# Mutations in a minibinder against a YcfA family protein

A histidine, set in a helix near the N terminus and followed directly by an aspartate, marked the site considered here on the YcfA family protein of *Micavibrio aeruginosavorus*. All structures and binding changes were computed with a model, and none was measured.

Target sequence: MPTLKHNDMVDILTHDGWKCVGQTGSHEQFKHDAKPNVVTVTNHGPKDIPCGTVRSILKTAGLDNVLKQLQHGASIKQLSKQMAKEMRAHLA

Starting minibinder, 77 residues: SIVEKLRELLQSHTPMQAQMMLEENQDWLLKKVMPKLSKKERREFRRVIKEFGRRQPGFEKAFENFADSFFKKLENQ

Structure prediction before any mutation:
């Protein structure tokens, strides 16, 4: 799972049609005109959002397709690193 | 030999995996492997890559392009 920052998450939500409708301290609430859920995103500034929190936000927002795409990209990157190491070990 | 090890490595992997190995290790191959090879061994290394690609449906051009680009970089080193 790749790491996301606060602005990355807001961009994902906004692209899908979510709008920030309120904030309590660092907790921002998002609503979507066509979806019943409220999504809460905590703004930690420039720090990475924990992977479990990314998964929870995307699932609550109904963005399982985005979650699968992020996981797929991380799986491809991990495979690429594994293949690189395997060649170096085999030819060394 | 390193050339035989390359042949064995490619043959035991899918063409996608082989492509990843080669592309991710370009700098390492240029700096750590190619200096150990004679001119004859470098030609065989190139030939092994191209021959593997020719045996992989849909991948011949990818491996040919890699080999040509990689060895052009080696000549300019």

Each round mutated the working design, meaning the best binder up to that point, and was judged against it.

## Round 1: M16F+F59Y+A62L

M16F+F59Y+A62L improved predicted binding and became the working design. The starting binder could not be placed reliably on the target, whereas this variant could. Binder Phe16, in helix 2, lay against target Ile12, His15, Asp16 and Val66. The binder's loop residue Tyr59 rested on target Asp16 and hydrogen-bonded to it and to Lys35, while binder Leu62, in helix 4, grazed target Asp16 and Gly17. An aromatic ring on a partly nonpolar patch and a new hydroxyl near charged groups were both plausible gains, but their contributions were not separated.

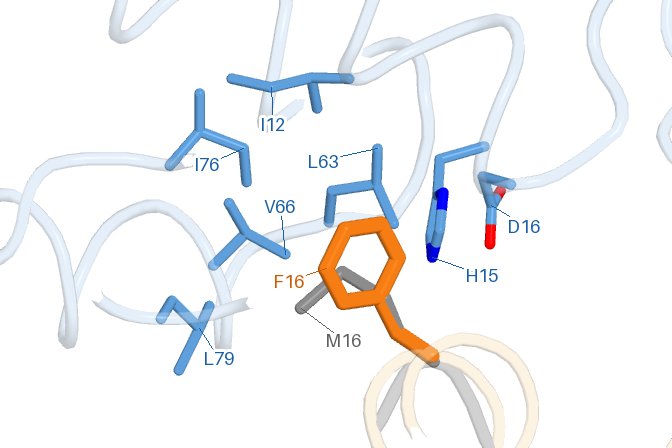
M16F near target Ile12, His15, Asp16 and Val66, with the old binder overlaid on the new pose, the old side chain gray, the new one orange and target residues blue. Only one of the repeated predictions is pictured each time, with dashes for its possible hydrogen bonds; some don't hold up in repeat predictions, and the text doesn't count them.

## Round 2: L9Y

L9Y was predicted to bind far worse and was discarded. Leu9, in binder helix 1, had nestled against target Met87 and His90, and with tyrosine the binder's placement became uncertain. The longer, more rigid side chain probably did not fit the space that leucine occupied.

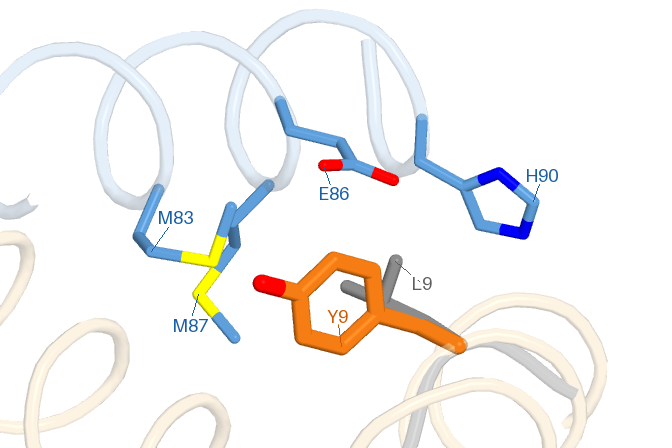
L9Y overlaid on the earlier pose, beside target Met87 and His90.

## Round 3: K5S+M20Y+L22K

With K5S+M20Y+L22K, the modelled interaction became much weaker, and the working design stood. Binder Lys5 had formed a backbone hydrogen bond to target His90. In binder helix 2, Met20 had covered target His15, Leu79, Ser80 and Met83, and Leu22 had met target Met87. The variant gave no dependable complex. Crowding at position 20 or a charge beside the target methionine could have been responsible, though no mutation was tested alone.

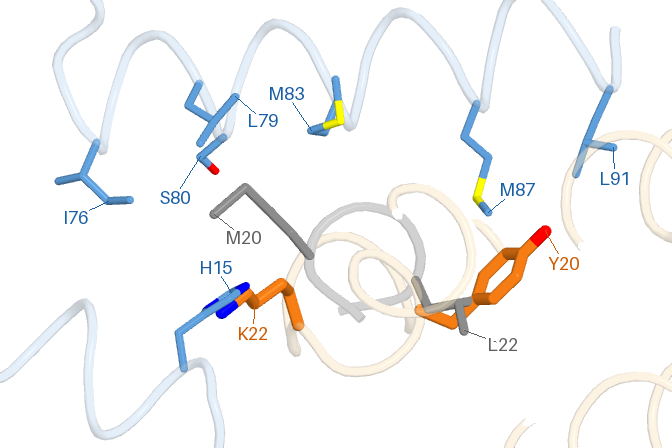
M20Y and L22K overlaid on the earlier pose, with target His15, Leu79, Ser80, Met83 and Met87.

## Round 4: I2F

I2F left predicted binding essentially unchanged and was not kept. Ile2, in binder helix 1, had only brushed target Leu91, and phenylalanine made fuller contact. However, binder Trp28 lost its own contact with that leucine, and binder Tyr59 lost its hydrogen bond to target Lys35. The gain and losses may have cancelled.

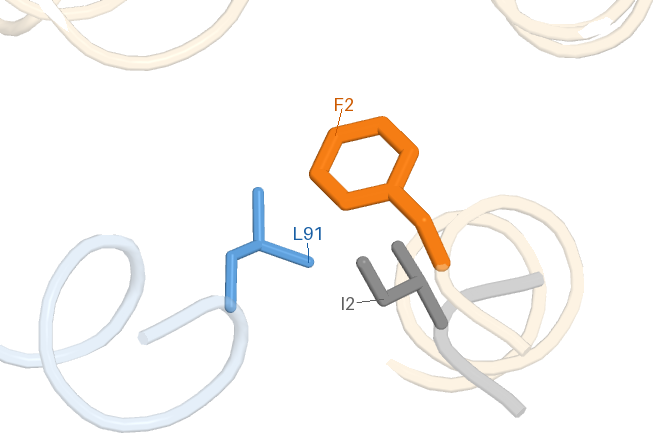
I2F beside target Leu91.

## Round 5: K5R

K5R ranked about level with the working design, so lysine stayed. Arginine retained the backbone hydrogen bond from binder helix 1 to target His90, leaned on that residue, and added hydrogen bonds to the backbone of target His90, Leu91 and Ala92. Such bonds at the very end of the target chain, where water and flexibility probably compete, may have been worth little.

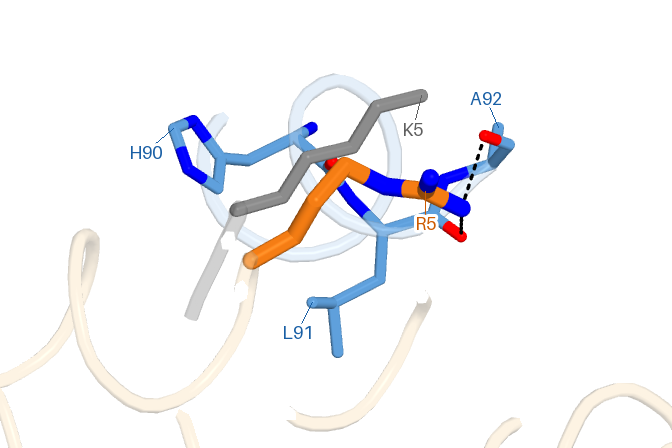
K5R with target His90, Leu91 and Ala92.

## Round 6: E24Q

E24Q made no appreciable difference to the modelled interaction and was set aside. Glu24, in binder helix 2, had both touched and hydrogen-bonded to target Ser80, and glutamine kept only the bond. The serine hydroxyl apparently did not need a charged partner.

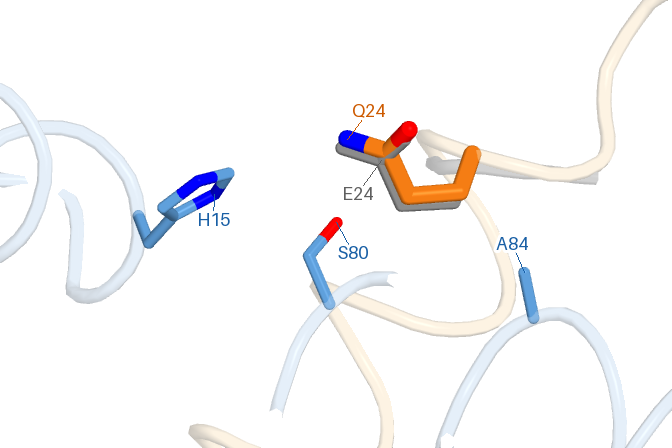
E24Q near target His15, Ser80 and Ala84.

## Round 7: F16L

F16L was predicted to impair binding, and phenylalanine was retained. Leucine still reached target His15 and Val66 but lost the ring's contacts with Ile12 and Asp16. A new contact between binder Glu24 and target Ala84 did not compensate. This single mutation suggested that the patch favored a broad aromatic face over a smaller hydrophobic group.

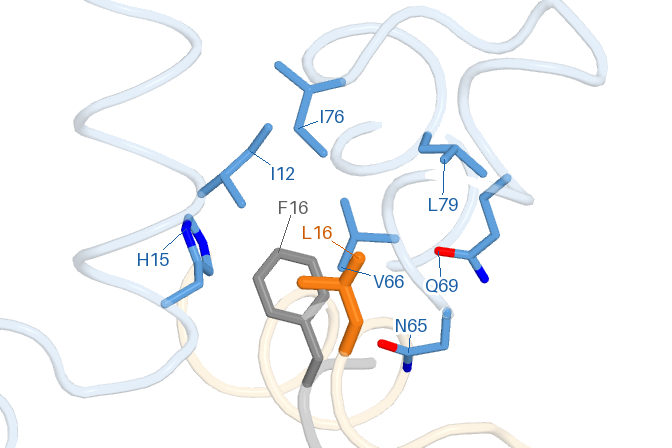
F16L among target Ile12, His15, Val66 and Ile76.

## Round 8: E23Q

Predicted binding held steady with E23Q, which was not adopted. Glu23, in binder helix 2, had made only glancing contact with target His15, and glutamine made no persistent contact with the target. The position seemed too peripheral for its charge to matter.

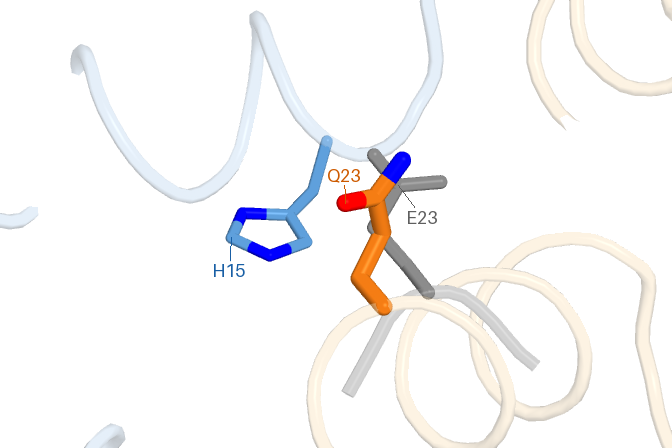
E23Q beside target His15.

## Round 9: F16L+M20F+Y59F

F16L+M20F+Y59F ranked far worse and was dropped. Binder Phe16 and Met20 had both contacted target His15 and nearby nonpolar residues, and binder Tyr59 had hydrogen-bonded to target Asp16 and Lys35. The variant had no well-defined binding mode. Because F16L alone had been less damaging, the rigid ring at position 20, the missing hydroxyl at position 59, or both probably added to the loss.

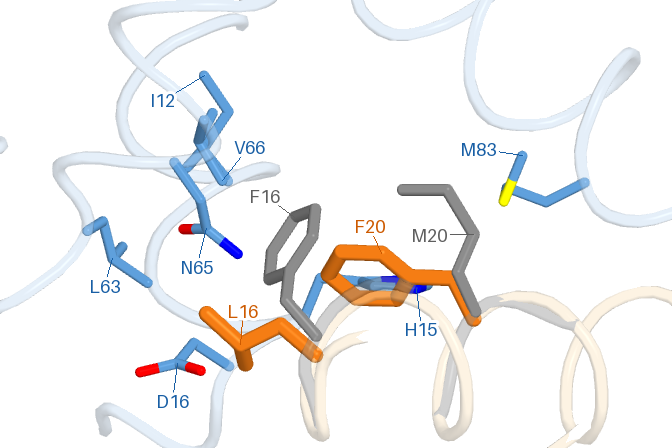
F16L and M20F overlaid on the earlier pose, with target Ile12, His15, Asp16, Val66 and Met83.

## Round 10: Q19H

Q19H strengthened the modelled interaction and was carried into the working design. Gln19, in binder helix 2, had scarcely reached target His15. Histidine settled against that residue and hydrogen-bonded to its backbone. The compact ring probably helped by presenting both a flat surface and a polar nitrogen, one helical turn from binder Phe16.

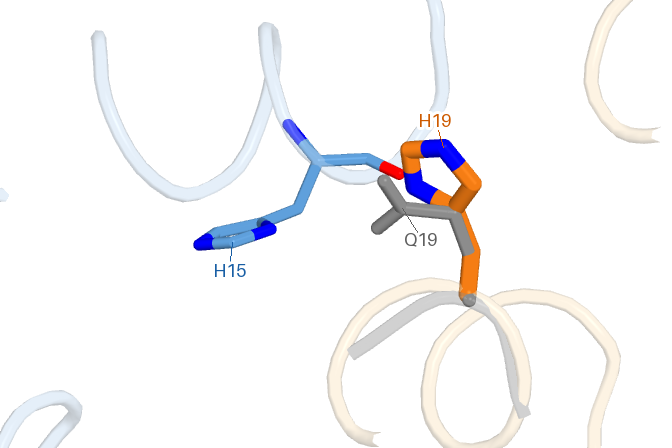
Q19H beside target His15.

## Round 11: Q17I+E24W+K61W

Predicted binding was sharply reduced by Q17I+E24W+K61W, and none of the three was kept. In binder helix 2, Gln17 had lain against target Met83 and Glu24 had hydrogen-bonded to target Ser80. In binder helix 4, Lys61 had contacted target Asp33. The variant could not be positioned with confidence. Replacing flexible polar side chains with branched or bulky ones may have spoiled the fit, but the loss could not be assigned to one position.

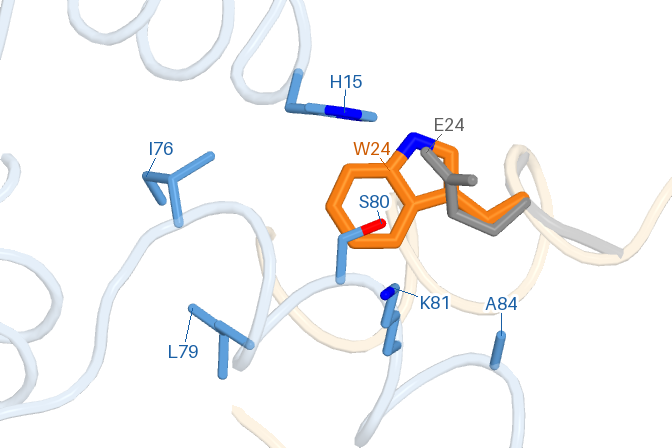
E24W overlaid on the earlier pose, near target Ser80, Lys81 and Ala84.

## Round 12: L62D

L62D was predicted to impair binding severely, so leucine remained. Leu62, in binder helix 4, had by now rested against target Asp16, and with aspartate no reliable arrangement of the two chains emerged. Repulsion between neighboring carboxylates was a likely cause, perhaps compounded by the loss of nonpolar surface.

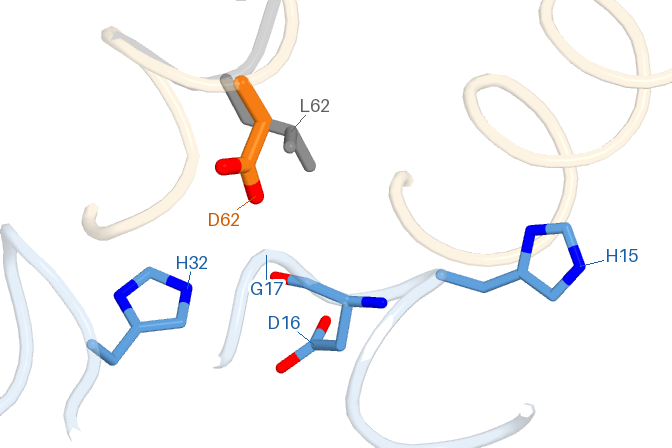
L62D overlaid on the earlier pose, near target Asp16 and Gly17.

## Round 13: L29T

L29T ranked much the same and was not carried forward. Leu29, in binder helix 2, had pressed against target Met87, which the shorter threonine only skimmed. Elsewhere, binder Glu24, Asn25 and Leu62 gained contacts with target Ser80, Arg88 and Gly17, respectively, possibly offsetting a small loss.

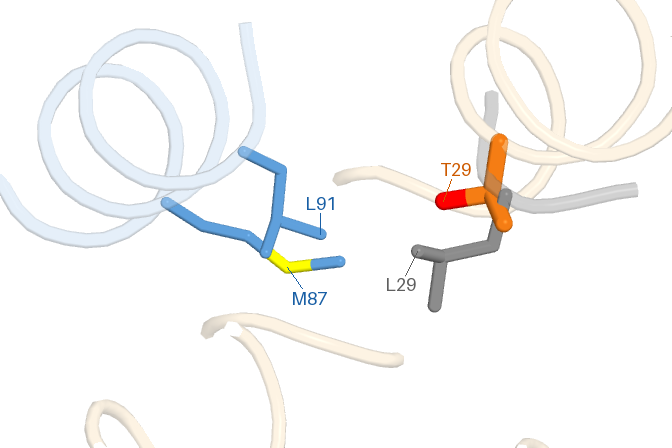
L29T with target Met87 and Leu91.

## Round 14: I2V

With I2V, predicted binding was about the same, and the working design stood. Isoleucine and valine alike lay at the margin of target Leu91, consistent with a minor role for this end of binder helix 1. Binder Leu29 also lost contact with target Met87, at no evident cost.

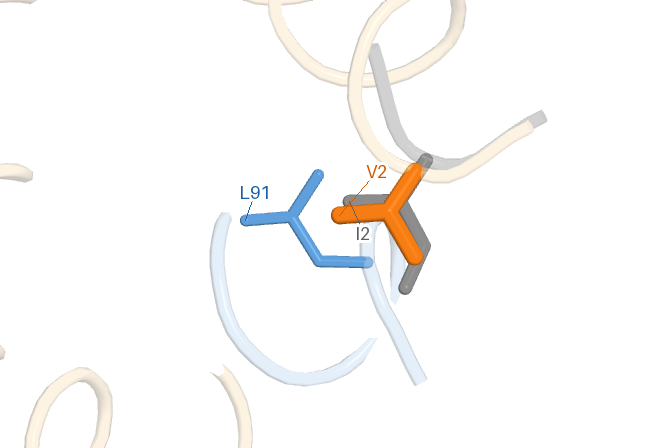
I2V beside target Leu91.

## Round 15: N25S

N25S was predicted to bind about equally well and was not retained. Asn25, in binder helix 2, had contacted target Ala84 and Met87 and hydrogen-bonded to target Arg88 and the Ala84 backbone. Serine kept only the Met87 contact. Binder Glu24 exchanged its hydrogen bond to target Ser80 for simple contact, while binder Leu6 and Glu23 gained contacts with target Met87 and His15, respectively. The contacts did not clearly explain why losing these hydrogen bonds cost so little.

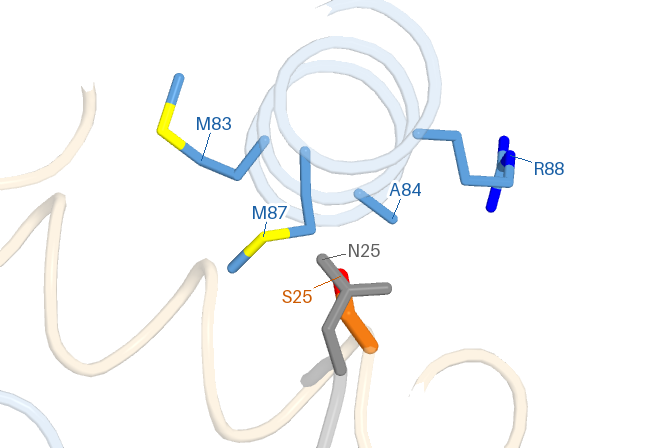
N25S among target Met83, Ala84, Met87 and Arg88.

## Round 16: G58F

G58F made the modelled interaction much stronger and entered the working design. Gly58, in a binder loop, had only lightly touched target His32 and Ala34. Phenylalanine lay against Ala34 and Lys35 of that target loop. Its ring probably covered the alanine methyl group and the aliphatic part of the lysine, extending the interface beside binder Tyr59. Replacing glycine may also have stiffened the binder loop.

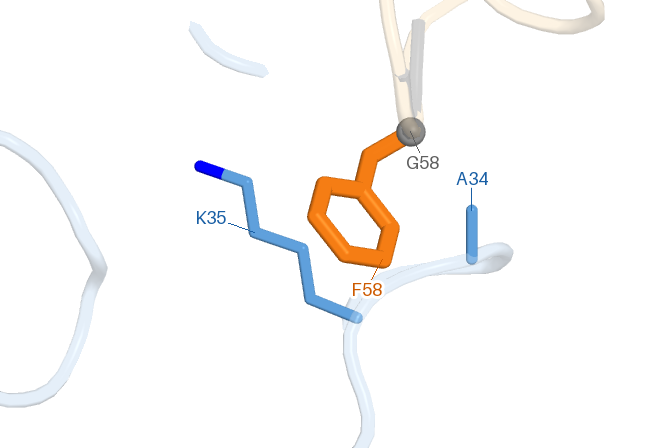
G58F with target Ala34 and Lys35.

## Final design: M16F+Q19H+G58F+F59Y+A62L

The best design combined the mutations of rounds 1, 10 and 16. It was predicted to bind far better than the starting binder, and its interface was modelled with confidence.

Final sequence: SIVEKLRELLQSHTPFQAHMMLEENQDWLLKKVMPKLSKKERREFRRVIKEFGRRQPFYEKLFENFADSFFKKLENQ

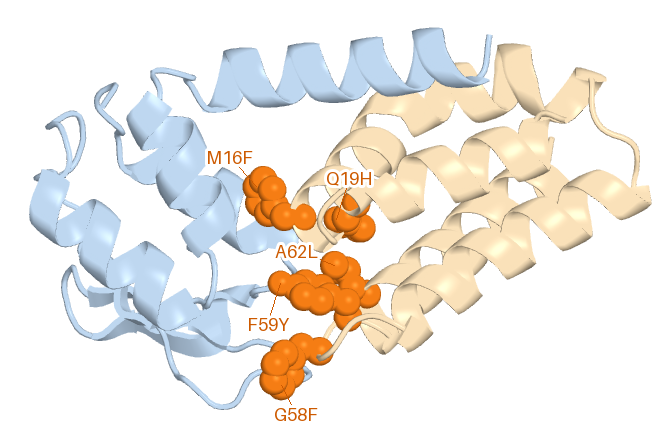
The whole final complex, with the target pale blue, the binder pale orange and side chains that differ from the start as orange spheres.

## What the predictions favored

The predictions favored rings around target His15, Asp16 and the Ala34–Lys35 loop. On the binder, this meant phenylalanine at position 16 to span target Ile12, His15 and Val66, histidine at 19 to bond to the target His15 backbone, and phenylalanine at 58 to cover the loop. Hydrogen-bonding Tyr59 and nonpolar Leu62 of the binder suited target Asp16, although both were introduced only in a combined mutation.

Along the target's C-terminal helix, binder Leu9, Met20, Met21 and Leu22 supplied aliphatic contacts around target Met83 and Met87, and the predictions favored leaving this surface intact. The single substitutions tried at binder positions 2, 5, 23, 24, 25 and 29 mattered little, even when they added or removed hydrogen bonds.

The predictions disfavored tyrosine at binder position 9, the smaller leucine at 16 and aspartate at 62, beside target Asp16. They also disfavored every combination that put an aromatic residue at binder position 20 or 24, although those substitutions were never isolated. Added bulk was therefore predicted to help only at particular positions, most clearly where a glycine had left the target loop largely uncovered.